Side-chain changes in a minibinder against a Caulobacteraceae methyltransferase type 11 domain-containing protein

Target sequence: MNFGPASGLGVEDGTADVVLVARAFHNWARADLTDRYMAEFFRALKPGGILAVEQHRAEEGLNATDTASTGYVPESYVIRAAQAAGFELDARSELNANAADDRDHPFGVWTLPPVRRTEQGGRTLTEAERAAFDAIGESDRMTLRFRKPE

Starting binder, 66 residues: VSEEELTEAQKYLKEIEELDKEYRKELGLSEEEKGYKAILDGDILIVFVIKPNKKIINYIMKMFMQ

In silico complex, binder last:
Amino acid sequence: MNFGPASGLGVEDGTADVVLVARAFHNWARADLTDRYMAEFFRALKPGGILAVEQHRAEEGLNATDTASTGYVPESYVIRAAQAAGFELDARSELNANAADDRDHPFGVWTLPPVRRTEQGGRTLTEAERAAFDAIGESDRMTLRFRKPE
Amino acid sequence: VSEEELTEAQKYLKEIEELDKEYRKELGLSEEEKGYKAILDGDILIVFVIKPNKKIINYIMKMFMQ
Repeated sequence: MNFGPASGLGVEDGTADVVLVARAFHNWARADLTDRYMAEFFRALKPGGILAVEQHRAEEGLNATDTASTGYVPESYVIRAAQAAGFELDARSELNANAADDRDHPFGVWTLPPVRRTEQGGRTLTEAERAAFDAIGESDRMTLRFRKPE
Repeated sequence: VSEEELTEAQKYLKEIEELDKEYRKELGLSEEEKGYKAILDGDILIVFVIKPNKKIINYIMKMFMQ
């Protein structure tokens, strides 16, 4: 049975050197699909292959299904899911960190650039609010590298 | 510039596309011999690097190894 992006693109087992996944985990956490997608990536990768992840990062200790509605998941949520699929954490980086992001925004992560959502559900940001969120910049994001064992 | 404010996902994909073109040109490969497959859906990006393209692999490894 084919499932997920590797099967949909015709990527055969053990053929990929690298899989890059950006900003997808909050969609999967709410639908309980994270383990299936991780298994798909693990299957697609060669032994020794790399899974690289960038994702809006929620505060540690929070429940991923709760934070996911705002577009954030905890770093530990992604690490645990990858490890359960058989990956080893190979490296992490703070390249995409943003200490100014307090993750508390009127329209979730999409309030921030680049989406810059300014109106939703009868609420419209004032000019001052829009400017403040623009000044935060893009979200605080995890940057993780996992390796499929040899 | 420009009015295109690319998301980080779009920036990753653009760089990967350019590196793939460079690699294929160096090896005399056609456009049908692309070394990656990708899904871009809004801000979501998934890329599978399916050919041993050192330029793409080094880019991703370097970016995720700071």

The binder's second strand pairs with the target's backbone between Asp17 and Ala22. Its side chains meet a largely hydrophobic surface, with the charged target residues Arg23, Glu54 and Glu138 near the binder's first helix. All complexes are computer models, and all binding outcomes are predictions drawn from them. Each mutant is compared with the parent, the best design up to that point.

M65F changes a binder loop methionine that only grazes target Arg145. The mutant is predicted to improve binding and becomes the parent. The ring lies against target Ala91, Ser93, Thr143, Leu144 and Arg145, probably covering strand surface that methionine left open.

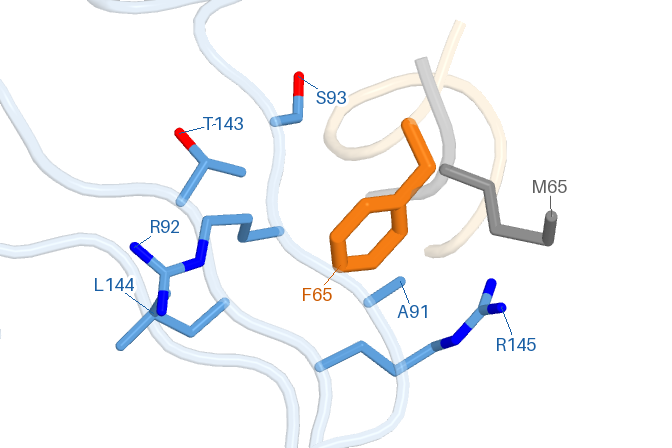
M65F near target Ala91, Ser93 and Arg145, with the old side chain gray, the new one orange and target residues blue. Here and below, any dashes link polar atoms that lie close in one sampled model; the text counts only contacts that most of the models share.

E8T and Y12R alter the first helix, where Glu8 contacts target Arg23 and the like-charged Glu138, and Tyr12 touches target Ala22 and hydrogen-bonds to Glu54. The pair is superior by the score and is carried forward. Thr8 keeps the Arg23 contact, while Arg12 forms a salt bridge with target Glu54 despite lying near Arg23. Relief of acid-acid repulsion, the new ion pair or both may be responsible.

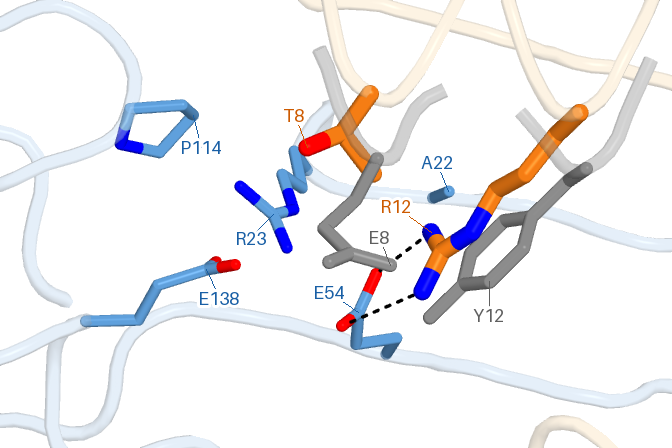
E8T and Y12R with target Arg23, Glu54 and Glu138.

K37F and I39D fall in the first strand. Lys37 hydrogen-bonds to the backbone of target Leu9 and Gly10 and touches Leu9 and Val11; Ile39 rests on target Pro5 and Leu9. Affinity is expected to drop sharply, and no reliable complex emerges. Phenylalanine cannot donate those bonds, and aspartate brings charge to a nonpolar patch, so either could be at fault.

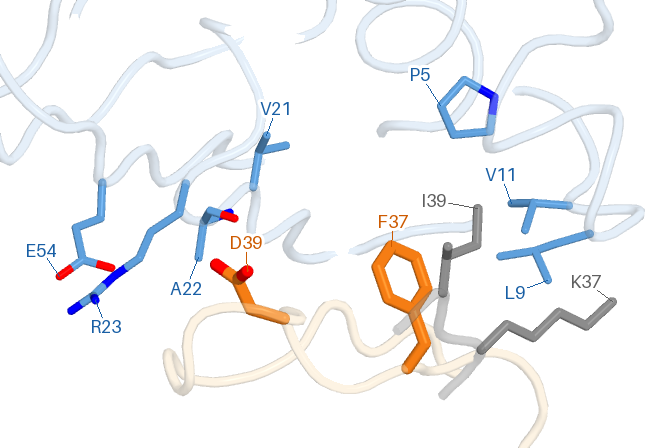
K37F and I39D overlaid on the parent's pose, near target Pro5, Leu9 and Val11.

F48W is combined with M61I. Phe48, in the second strand, sits among target Pro5, Ala6, Leu9, Val11, Val19, Phe41 and Ala44, and Met61, in the second helix, touches target Val18 and Ile50. This mutant is far inferior by the score. Trp48 reaches only target Val11 and Ala16, and Ile61 skims Arg145. Tryptophan may be too bulky for the pocket, though lost packing at 61 could also contribute.

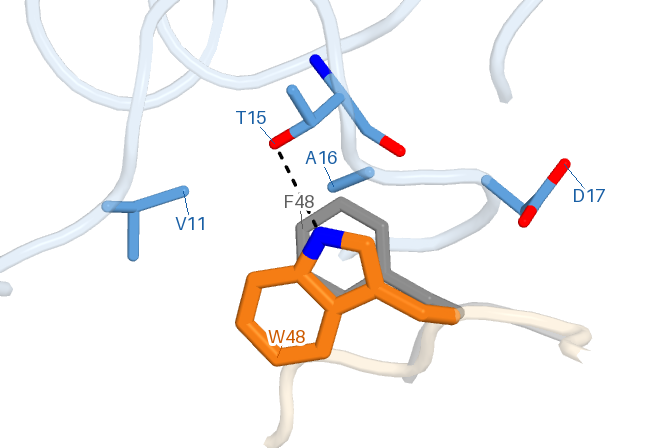
F48W near target Val11 and Ala16, with the old binder overlaid on the new pose.

P52K replaces a loop proline in marginal contact with target Asp17. Predicted binding is essentially unchanged, and the parent stays. Lys52 makes a backbone hydrogen bond to that aspartate, perhaps too exposed to add much.

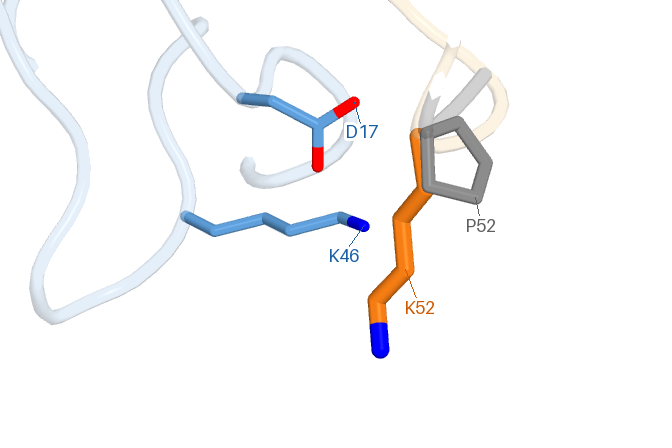
P52K beside target Asp17 and Lys46.

M63K changes a second-helix methionine that leans on target Leu20. The score is about level. Lysine leaves Leu20 and just brushes target Leu95, suggesting that the original contact is dispensable.

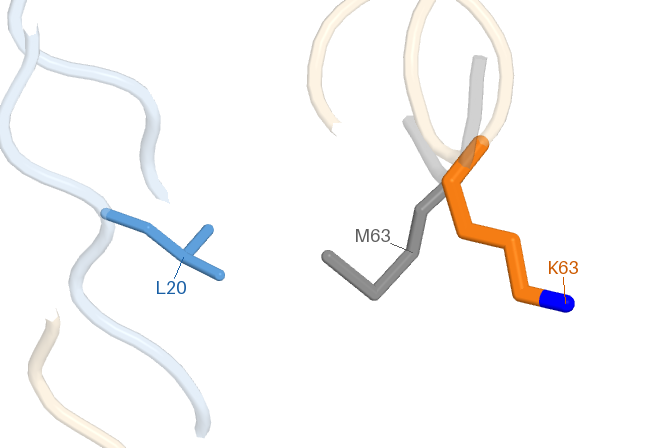
M63K beside target Leu20.

V47L concerns a strand residue that both touches target Leu20 and pairs with its backbone. No real change in affinity is expected. Leucine loses the side-chain contact but keeps the backbone bond, which probably matters more.

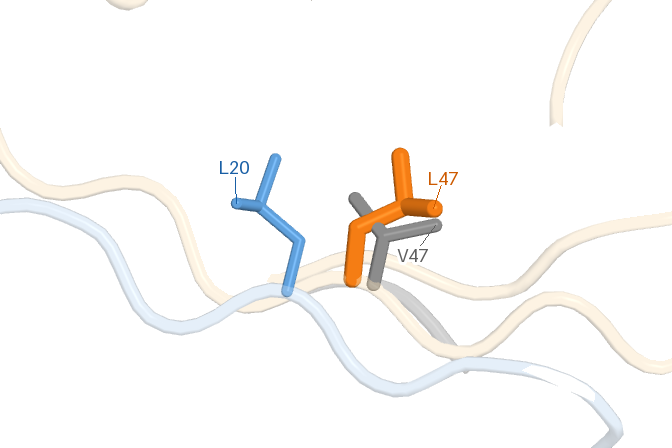
V47L opposite target Leu20.

K62D reverses the charge of a second-helix residue that scarcely reaches target Leu95. The mutant is comparable to the parent by the score. Aspartate is equally peripheral, which likely explains the tolerance.

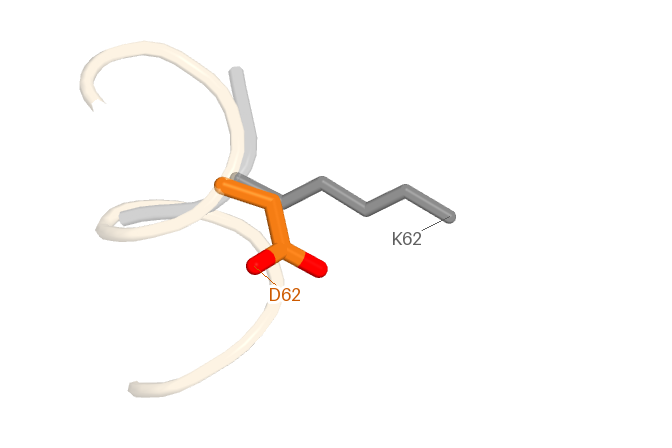
K62D, with no target residue close enough to draw.

F64Y adds a hydroxyl to a second-helix ring set against target Leu20, Ala52, Val53, Glu54 and Thr143. Binding is predicted to stay much the same. Tyrosine gains hydrogen bonds to target Glu54 and, through the backbone, Ser93, but loses Ala52 and Val53, plausibly an even trade.

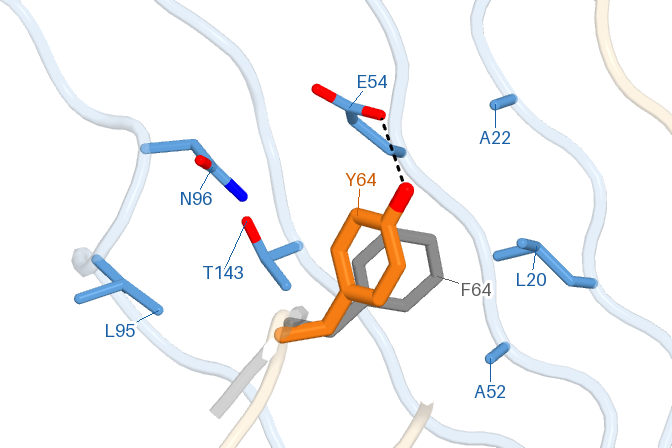
F64Y among target Leu20, Ala52, Glu54 and Thr143.

F48K and F65L replace the ring in the target's Val19 and Phe41 pocket and the ring on target Ser93, Thr143, Leu144 and Arg145. Together they are predicted to impair binding severely. The binder shifts, Lys48 lies outside the pocket near target Thr15 and Asp17, and Leu65 retains only faint contacts. The cost of burying a charge is a likely cause, although neither change is tested alone.

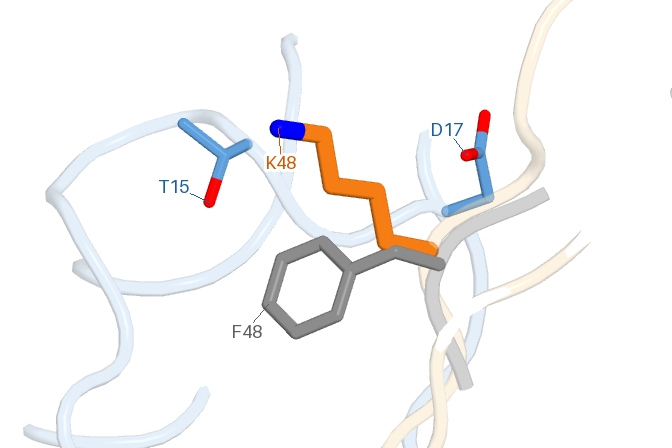
F48K near target Thr15 and Asp17, with the old binder overlaid on the new pose.

F65H exchanges that same ring on target Ser93 and Thr143 to Arg145 for a smaller, polar one. Expected affinity hardly moves, and the parent is retained. Histidine merely grazes target Leu95. The contacts do not explain this tolerance, which cautions against attributing the M65F gain to packing alone.

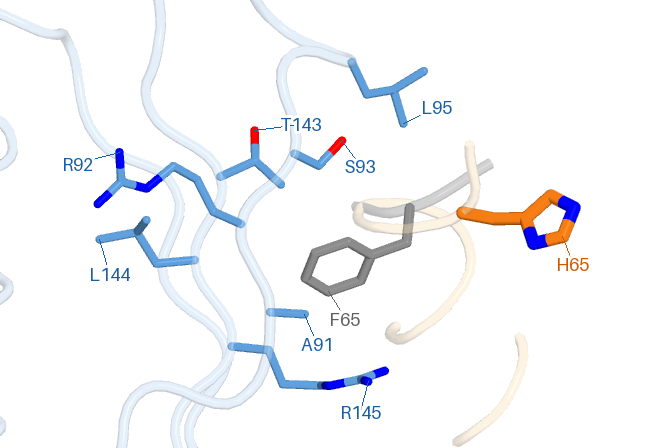
F65H with target Ser93, Leu95 and Arg145.

V1M, E5N and I50L change two residues with no lasting target contact and a loop isoleucine that lightly touches target Val11, Thr15 and Ala16. The combination is expected to enhance affinity and becomes the parent. Leu50 settles against target Thr15 and Ala16, while Met1 and Asn5 remain unengaged. Elsewhere, binder Met63 gains a backbone hydrogen bond to target Asn96, and Phe65 reaches target Arg92. Better loop packing is plausible, but the three changes are not separated.

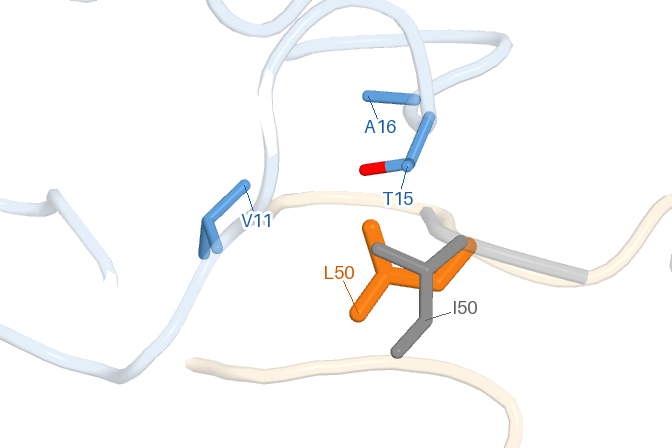
I50L beside target Val11, Thr15 and Ala16.

F48L and F64M remove the rings facing the target's Val19 and Phe41 pocket and its Leu20 and Ala52 patch. The score is much like the parent's, so neither is kept. Leu48 holds only target Leu9 and Val11, whereas Met64 preserves the ring's contacts. Hydrophobic side chains of moderate size apparently suffice at both positions.

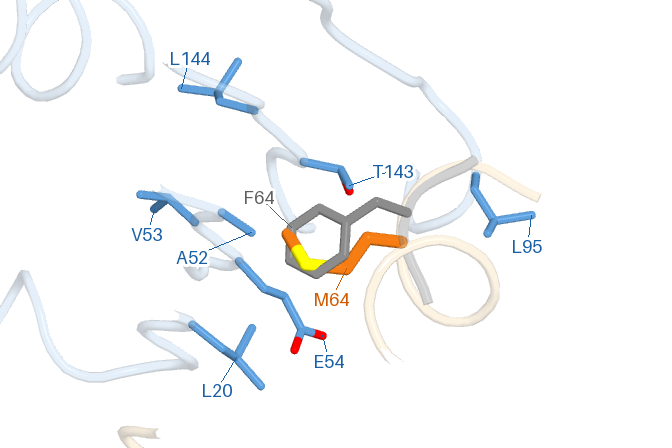
F64M against target Leu20, Ala52, Val53 and Thr143.

D43M, V47I and L50G span the second strand and its flanking loops. Asp43 hydrogen-bonds to target Trp110 and touches Val115, Val47 pairs with target Leu20, and Leu50 covers target Thr15 and Ala16. A large loss of binding is predicted, and the binder finds no dependable placement. Since position 47 tolerated leucine, the lost Asp43 bond and the small, flexible glycine are likelier causes, though unproven.

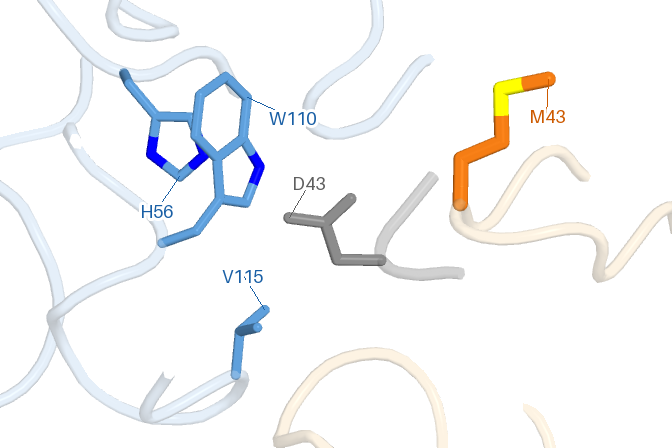
D43M overlaid on the parent's pose, near target His56, Trp110 and Val115.

L27E and L40V, at positions without persistent target contact, accompany M63K, where methionine now touches target Leu20 and has a backbone bond to Asn96. The mutant is neither superior nor inferior by the score. Glu27 and Val40 stay off the interface and Lys63 again only brushes target Leu95, consistent with a minor role for Met63.

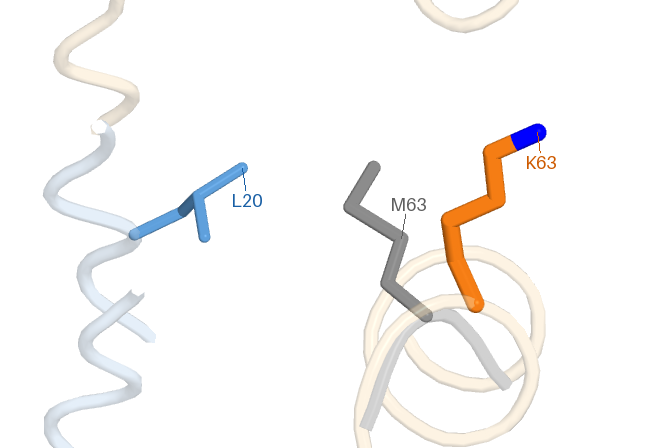
M63K in the triple mutant, beside target Leu20.

L45E changes a strand residue whose backbone pairs with target Ala22. It is expected to reduce affinity and is discarded. The pairing survives, but binder Ile46 loses target Val21, Asp43 loses Val115 and Lys37 loses its packing on Leu9, while a few other contacts form. Glutamate may suit this largely nonpolar strand poorly, unsettling its neighbors.

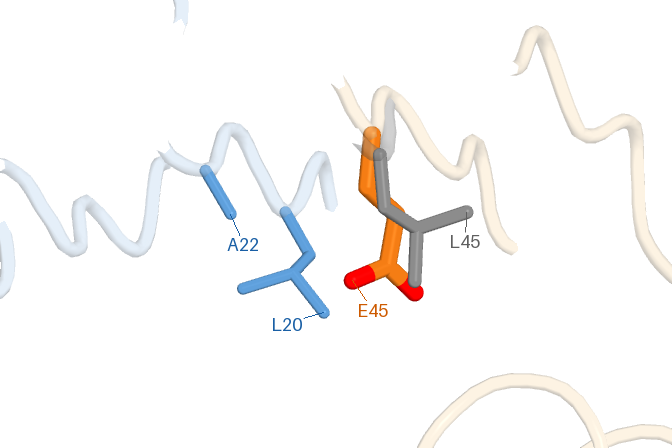
L45E near target Leu20 and Ala22.

Q66N shortens the terminal residue, which rests on target Leu95. No appreciable effect on binding is predicted. Asparagine keeps the contact, so the extra length seems unnecessary.

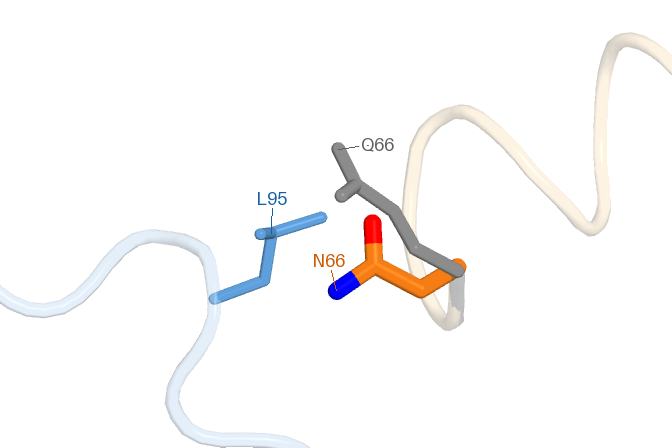
Q66N beside target Leu95.

I60T is paired with F64Y in the second helix, where Ile60 covers target Val18 and Leu20, and Phe64 covers target Leu20, Ala52, Val53, Glu54 and Thr143. By the score, the mutant is markedly inferior. Thr60 barely reaches target Val18 and Ala52, while Tyr64 again hydrogen-bonds to Glu54. Because F64Y alone was neutral in an earlier parent, the smaller, polar threonine is the probable cause.

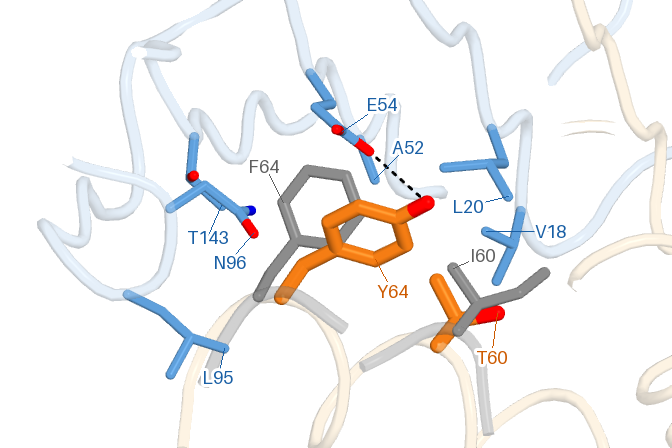
I60T and F64Y with target Val18, Leu20, Ala52 and Glu54.

The best design overall carries V1M, E5N, E8T, Y12R, I50L and M65F. It is far superior to the starting binder by the score, and its interface is modeled with confidence.

Final binder: MSEENLTTAQKRLKEIEELDKEYRKELGLSEEEKGYKAILDGDILIVFVLKPNKKIINYIMKMFFQ

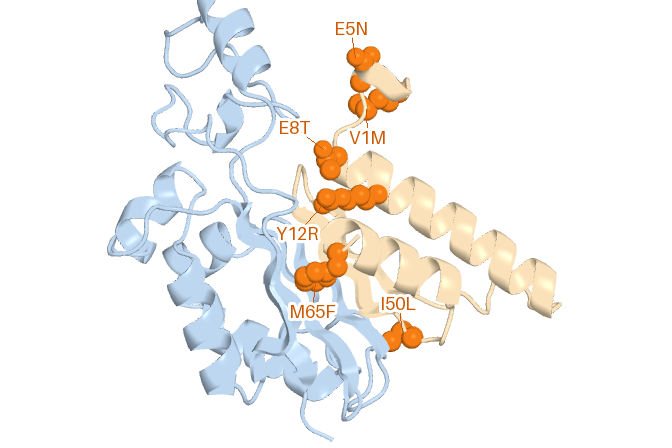
The final complex, with the target pale blue, the binder pale orange and side chains that differ from the start as orange spheres.

The predictions favor a binder that pairs positions 45, 47 and 49 with the target's Asp17 to Ala22 strand and flanks it with hydrophobic side chains. These include leucine rather than glutamate at 45, phenylalanine or leucine at 48, and isoleucine at 60 over target Val18 and Leu20. Position 64 accepts phenylalanine, methionine or tyrosine, and 65 prefers phenylalanine to methionine, with histidine comparable to phenylalanine.

On evidence from combined changes, the models also favor Thr8 and Arg12 near target Glu138 and Glu54, Leu50 on target Thr15 and Ala16, and retention of Lys37, Ile39, Asp43 and Met61. Binder positions 52, 62, 63 and 66 tolerate the changes tried. They argue against charge at 39, 45 or 48, tryptophan at 48, glycine at 50, threonine at 60 and loss of the hydrogen bonds at 37 and 43, although only the charge at 45 is tested in isolation.